Redesigning a minibinder against a DUF366 protein

The target is a DUF366 domain-containing protein from Bdellovibrionales.

Target sequence: MKFKHYDQTMTYDGSQLHSLFNYLKHDMMGDSLLSFIGPCQVSLAEMVDGEDKKEKAKICSKEMLHFVVEIFHQSLFSAVCMQRLMADLSISRIIDLSPKEEAKTLRRSGDDIYLKDKKLSISVATSSPVSQLIHFAINTTTEGTPVPTISLKELEVDPLELAKRIGESVVAEYDDILAATTKVHWVK

Starting minibinder: NPERRAELLRRFLGLEAEGFRLLERKDASTSPEERAALQQMADAVFSAASMLMVIWQRLDDADEANQ

Structure prediction before any mutation:
């Protein structure tokens, strides 16, 4: 898996979550992970056609640390497993970097990260015709969020250092999982 | 072998494009039978493209190991 942090501000609006985005825009062909920082302007992965969303995208956050993953020849089930693993790896890296003792109480619930009742992250896993896709994002601020949230600001974690640490951990874990699948002896 | 790797990438992109052309033909069809057949053809093409990407990545790793 290839990892790149894009160092320009980019708004995540969901239009990035399609096959070959990481290749066409960022020259990463194959299993890939892109990180970037910017606003989030989607209706929390809820897509309904046309009823009352005629004129406006919902603002989800003023700034998040975003990850876009594309993986090939994997099931949607494997992508959902990877999505949840990314959440746990993110918790571990935040705990490593945060000076705040309360960071040790971060928990995963499904694909979401919480501190008590406050949401730290959002994510979605979906399929393209040729690949599986994940968007995973972590609040860098609580501004513009529609629900009770916490962010990396309150945890005193640098988003750029975290992007590197999460990116390295996700790539290492994914590659180790793939390597493990080639060592399995068939039974029966 | 960079040349074999570049060929596999061209074949992947060609198969992906063919898969989407089959879906466009499906979207233009009003026959339920034709729509089902075109969807099955597109699925087979996309599955082949996905497997070529796995092979391409293995050759990419091997080329890096030999340098």

All structures and effects on binding described here came from computer prediction, not from measurements at the bench.

The first step changed Met53 to Ile in the binder's second helix, where the methionine lay against the target's Met29, Gly30 and Phe72. Compared with the starting design, the variant was predicted to be an equally good binder. Isoleucine lost Gly30 but still reached Met29 and Phe72, so a shorter hydrophobic side chain apparently served as well. The change was not kept.

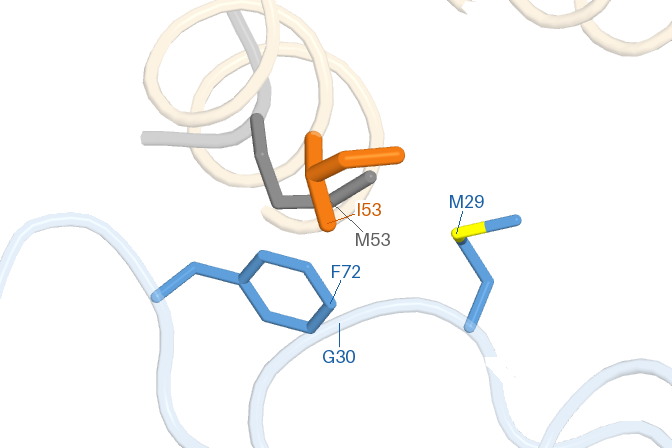
Met53 to Ile beside the target's Met29, Gly30 and Phe72, with the old side chain in gray, the new one in orange and target residues in blue. Here and below, any dashes link polar atoms that lie close in one sampled model; the discussion ignores those that don't recur across predictions.

Next came Met51 to Thr, at a position that rested on the target's His73. Predicted affinity was conserved. Threonine only grazed the histidine, which suggested that this contact had contributed little. Met51 stayed.

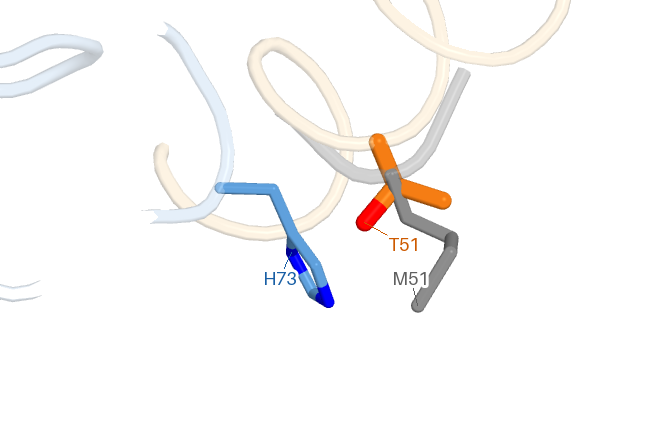
Met51 to Thr near the target's His73.

In the first helix, Leu9 brushed the target's Met29. Changing Leu9 to Val was expected to leave binding intact. Valine sat more snugly against Met29, but trading one small hydrophobic contact for another brought no clear benefit, and the leucine was retained.

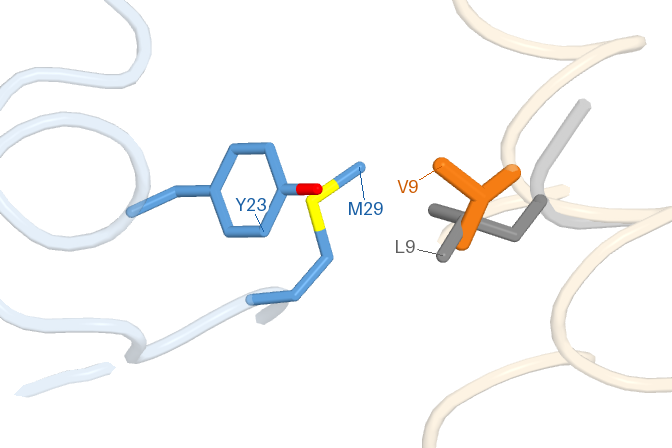
Leu9 to Val, with the target's Tyr23 and Met29.

The following step paired Ser50 to Phe with Met53 to Asn. The serine had hydrogen bonded to the backbone of the target's His73, and the methionine had covered Met29, Gly30 and Phe72. This variant was probably a weaker binder than the starting design, and it could not be placed reliably on the target. Phenylalanine has no hydroxyl for that bond and asparagine is a polar partner for a greasy patch, so either could have been responsible. Both were dropped.

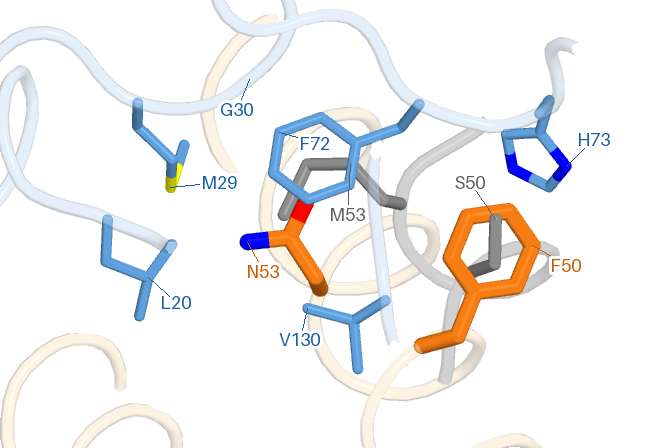
Ser50 to Phe and Met53 to Asn among the target's Leu20, Met29, Gly30, Phe72, His73 and Val130.

Ser50 to Leu was then combined with Trp56 to Met, replacing the same hydrogen-bonding serine and a ring that leaned on the target's Met29. Modelled affinity was severely compromised, and no trustworthy complex emerged. Both variants with a bulky residue at position 50 had now fared poorly, hinting at limited room there, although each carried a second change. The starting design remained in place.

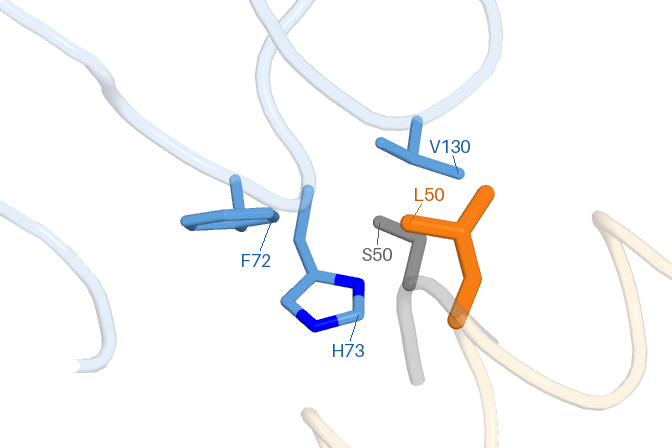
Ser50 to Leu beside the target's Phe72, His73 and Val130.

Another step made two changes in the second helix, Ala44 to Glu and Asp60 to Glu. Ala44 had no consistent contact with the target, while Asp60 just reached its Lys2. The pair was predicted to raise binding. Glu60 formed a salt bridge with Lys2, Glu44 found no steady partner, and the binder's Glu16 settled against the target's Val130. The extra carbon of glutamate plausibly brought the negative charge within range of the lysine, though neither change was tested alone. Both were carried forward in the best design so far.

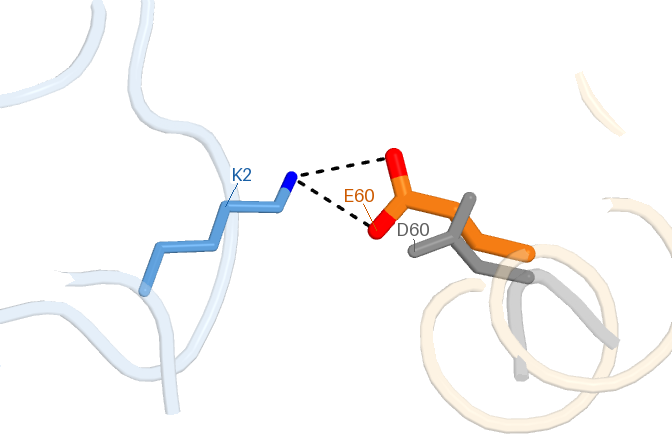
Asp60 to Glu and the target's Lys2.

Phe12, in the first helix, nestled among the target's Leu20, Met29, Phe72 and Val130. The step changed Phe12 to Arg. Against the best design so far, this was predicted to be a far weaker binder. Its position on the target was uncertain, but the likely cause was simple: a charged group is costly to bury among hydrophobic side chains that cannot replace the water around it. Phe12 stayed.

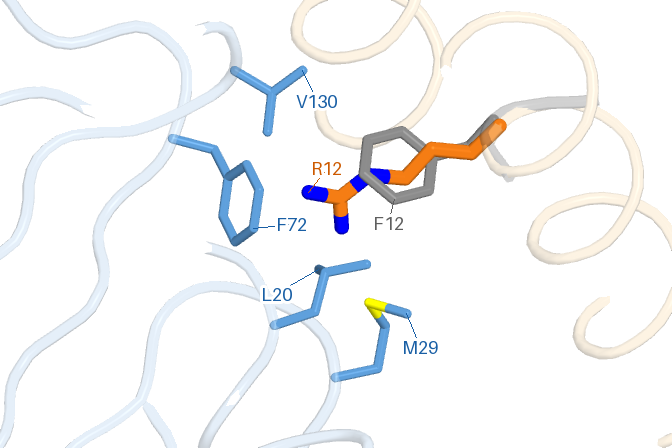
Phe12 to Arg, overlaid on the earlier design's pose, with the target's Leu20, Met29, Phe72 and Val130.

Its neighbor Leu13 lightly touched the target's Leu20, Tyr23 and Met29. Changing Leu13 to Val gave a lower predicted affinity. Valine held no lasting contact with the target. It is shorter than leucine and less comfortable in a helix, and either property might have explained the loss. The change was discarded.

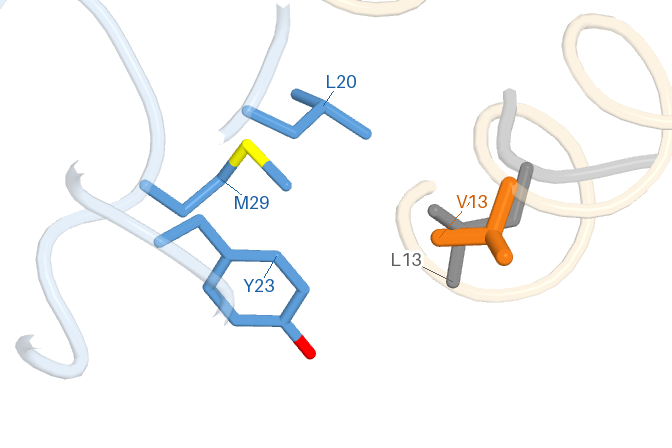
Leu13 to Val near the target's Leu20, Tyr23 and Met29.

Phe46 to Ala and Met53 to Glu came together. The phenylalanine had lain across the target's Pro129 and Val130, and the methionine against Met29 and Phe72. Introducing the pair was expected to lower binding sharply, and the prediction offered no dependable pose. One change removed a large hydrophobic surface and the other put a charge against nonpolar residues, so the blame could not be divided. Neither was kept.

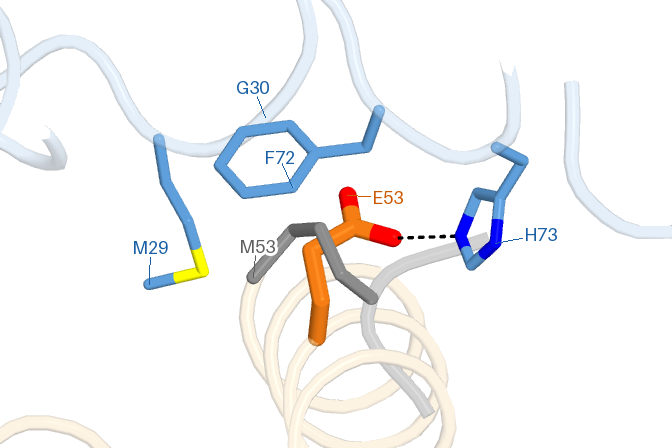
Met53 to Glu, with the target's Met29, Gly30, Phe72 and His73.

The next step was Met53 to Ala on its own, again at the contact with the target's Met29 and Phe72. The variant was probably a stronger binder than the best design so far. Alanine touched only Phe72, and contacts shifted elsewhere. The binder's Arg5 gained a salt bridge with the target's Asp27, Leu9 met Tyr23, and Ser50 met Val130. Meanwhile Leu9 and Phe12 left the target's Met29, and Glu16 left Val130. The small side chain may have let the helices sit a little differently. Ala53 was carried forward.

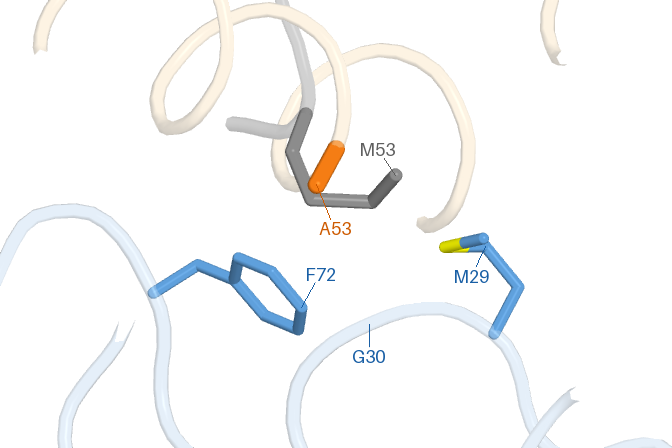
Met53 to Ala beside the target's Met29, Gly30 and Phe72.

The binder's Glu16 now only skimmed the target's Ser19 and Val130. With Glu16 changed to His, modelled affinity improved. Histidine hydrogen bonded to Ser19 and pressed against Leu20 and Val130. Its ring offers both polar nitrogens and a flat face, which probably suited this border between polar and hydrophobic surface. The binder's Leu9 and Phe12 returned to the target's Met29, and Leu13 closed on Tyr23. Arg5 gave up its salt bridge, Phe12 lost Val130, and Trp56 lost a contact with Tyr23. His16 joined the best design so far.

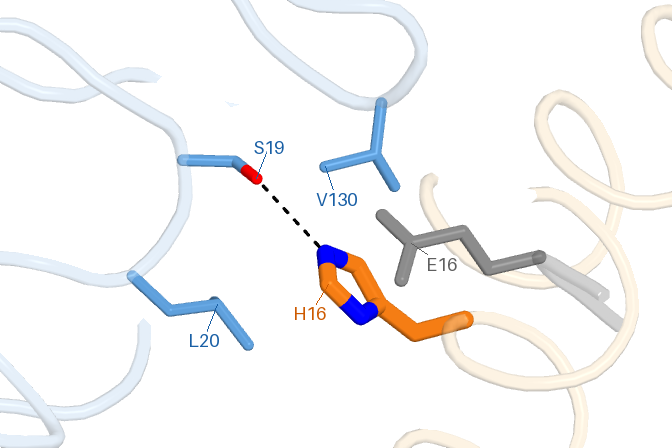
Glu16 to His, with the target's Ser19, Leu20 and Val130.

Then came Ala53 to Met, restoring the original residue where alanine touched the target's Phe72. This was predicted to raise binding. Methionine reached both Met29 and Phe72, while the binder's Phe12 lost Phe72 and Ser50 lost its hydrogen bonds to the backbone of the target's His73 and Val130. The contacts did not fully explain why opposite swaps both helped. His16 had arrived in between, so the preferred size at position 53 may have depended on how the rest of the binder sat. Met53 was carried forward.

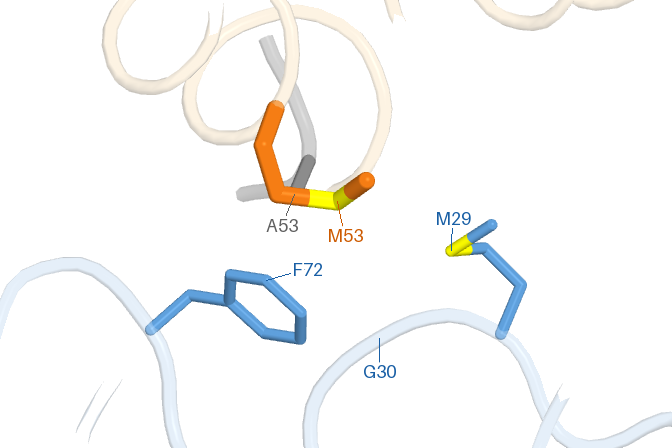
Ala53 to Met beside the target's Met29, Gly30 and Phe72.

Ser47 to Asp altered a second-helix residue with no regular contact across the interface. Relative to the best design so far, the variant was probably the weaker binder. Aspartate made no steady contact either, so the interface offered no explanation, though aspartate is generally unfavorable in the middle of a helix. Ser47 stayed.

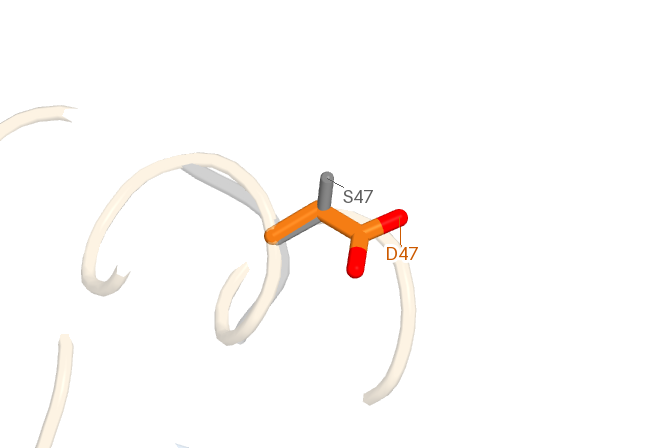
Ser47 to Asp, with no target residue close enough to be drawn.

The next change was Val54 to His, where the valine rested on the target's His73. The computed affinity held level. The new ring lay against His73 too, suggesting that this spot accepted quite different side chains. With nothing gained, valine was retained.

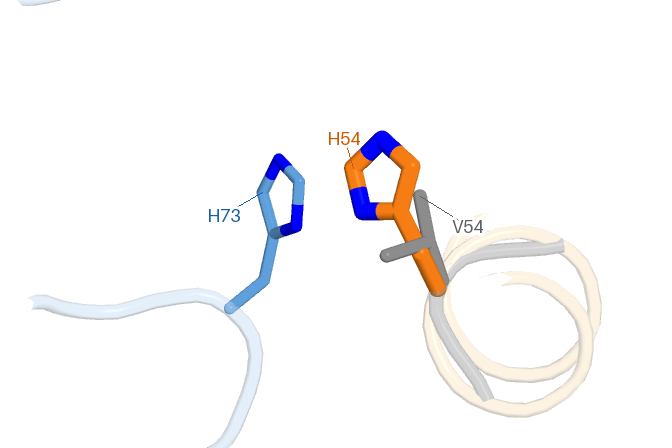
Val54 to His next to the target's His73.

Leu13 to Ala and Phe46 to Asp were tried as a pair. The leucine had been in contact with the target's Tyr23, and the phenylalanine with Pro129 and Val130. Together the changes were expected to lower binding greatly, and no reliable arrangement of the two proteins was found. Each helix lost a hydrophobic contact, and aspartate added a charge where the surface was nonpolar. That fitted the earlier results at both positions without showing which mattered more. Both changes were dropped.

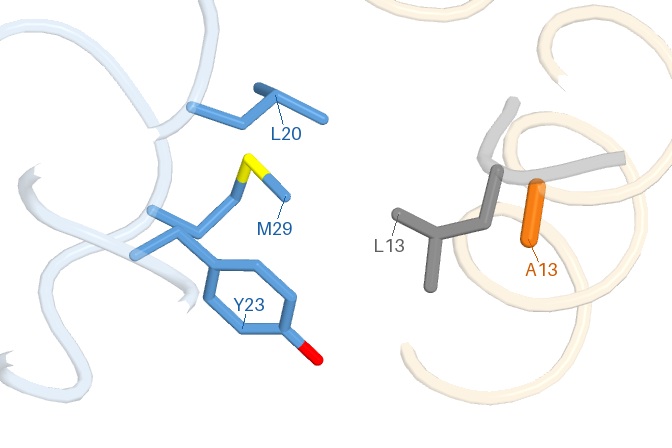
Leu13 to Ala, overlaid on the earlier design's pose, with the target's Leu20, Tyr23 and Met29.

Gln40 to Ala shortened a second-helix residue that had no steady partner on the target. The variant was predicted to bind about as well as the best design so far. Alanine also stayed clear of the target, so there was presumably little to gain or lose. It was not adopted.

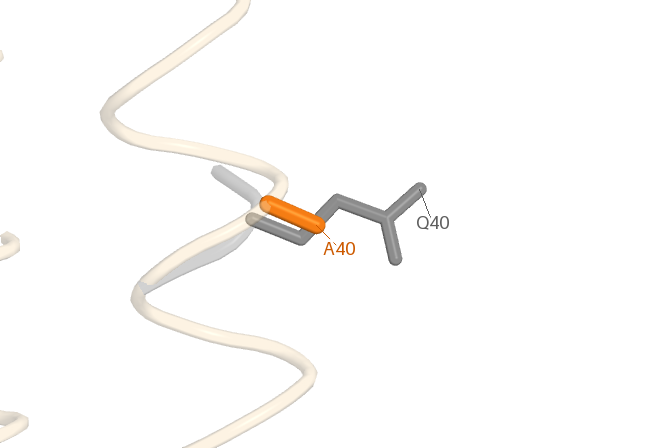
Gln40 to Ala, with no target residue near enough to show.

A further step joined Phe20 to Gln with Gln57 to Arg. Phe20 had rested on the target's Pro129, while Gln57 lay against Gly30 and hydrogen bonded to the backbone of Asp31. Predicted affinity was compromised. Gln20 made only glancing contact with Ser19 and Pro129, Arg57 formed a salt bridge with Asp31 in place of the old contacts, and the binder's Phe12 regained the target's Val130. The new charge pair apparently did not make up for the lost ring packing, the lost backbone bond, or both. Neither change was kept.

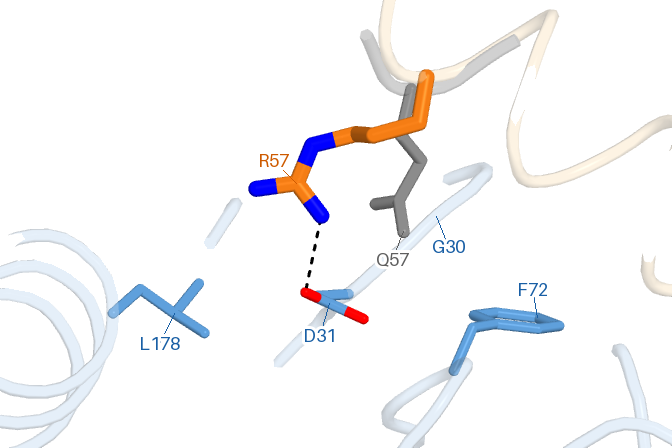
Gln57 to Arg, with the target's Gly30, Asp31, Phe72 and Leu178.

Trp56 to Tyr exchanged the ring that leaned on the target's Met29. This was expected to leave binding intact. Tyrosine made the same contact, so a smaller aromatic side chain seemed sufficient. Trp56 stayed.

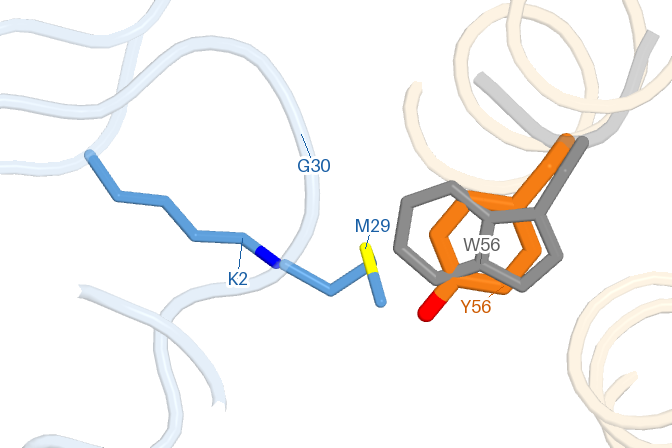
Trp56 to Tyr near the target's Lys2, Met29 and Gly30.

The overall best design was the one reached when methionine returned to position 53. It differed from the start by Glu16 to His, Ala44 to Glu and Asp60 to Glu, and it was predicted to bind far better, with a confidently modelled interface.

Final minibinder: NPERRAELLRRFLGLHAEGFRLLERKDASTSPEERAALQQMADEVFSAASMLMVIWQRLEDADEANQ

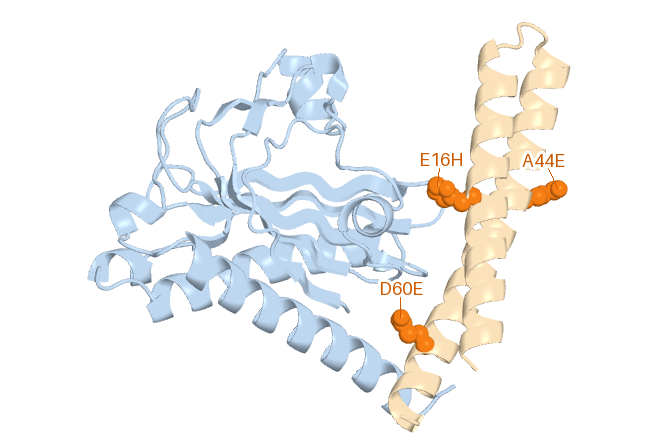
The whole final complex, with the target in pale blue, the binder in pale orange and the side chains that differ from the start as orange spheres.

Against this target, the predictions favored a hydrophobic face spread over both binder helices. Phe12 covered the target's Leu20 and Met29, Leu13 reached Tyr23, and Phe20 and Phe46 lay on Pro129, with Phe46 also covering Val130. The evidence was direct for Phe12 and Leu13, and came only from paired changes for the other two. Position 53, facing the target's Phe72, suited nonpolar residues whose best size seemed to depend on context. Position 56 accepted either aromatic tried against Met29, and positions 9, 51 and 54 each tolerated a substitution.

Around that face, the predictions favored polar groups with the right reach: His16 for the target's Ser19, Glu60 for Lys2 and, less certainly, Gln57 for the backbone of Asp31. They argued against arginine at position 12, a shorter side chain at 13 and aspartate at 47. Paired changes also cautioned against bulk at 50, loss of the rings at 20 and 46, and polar or charged residues at 53.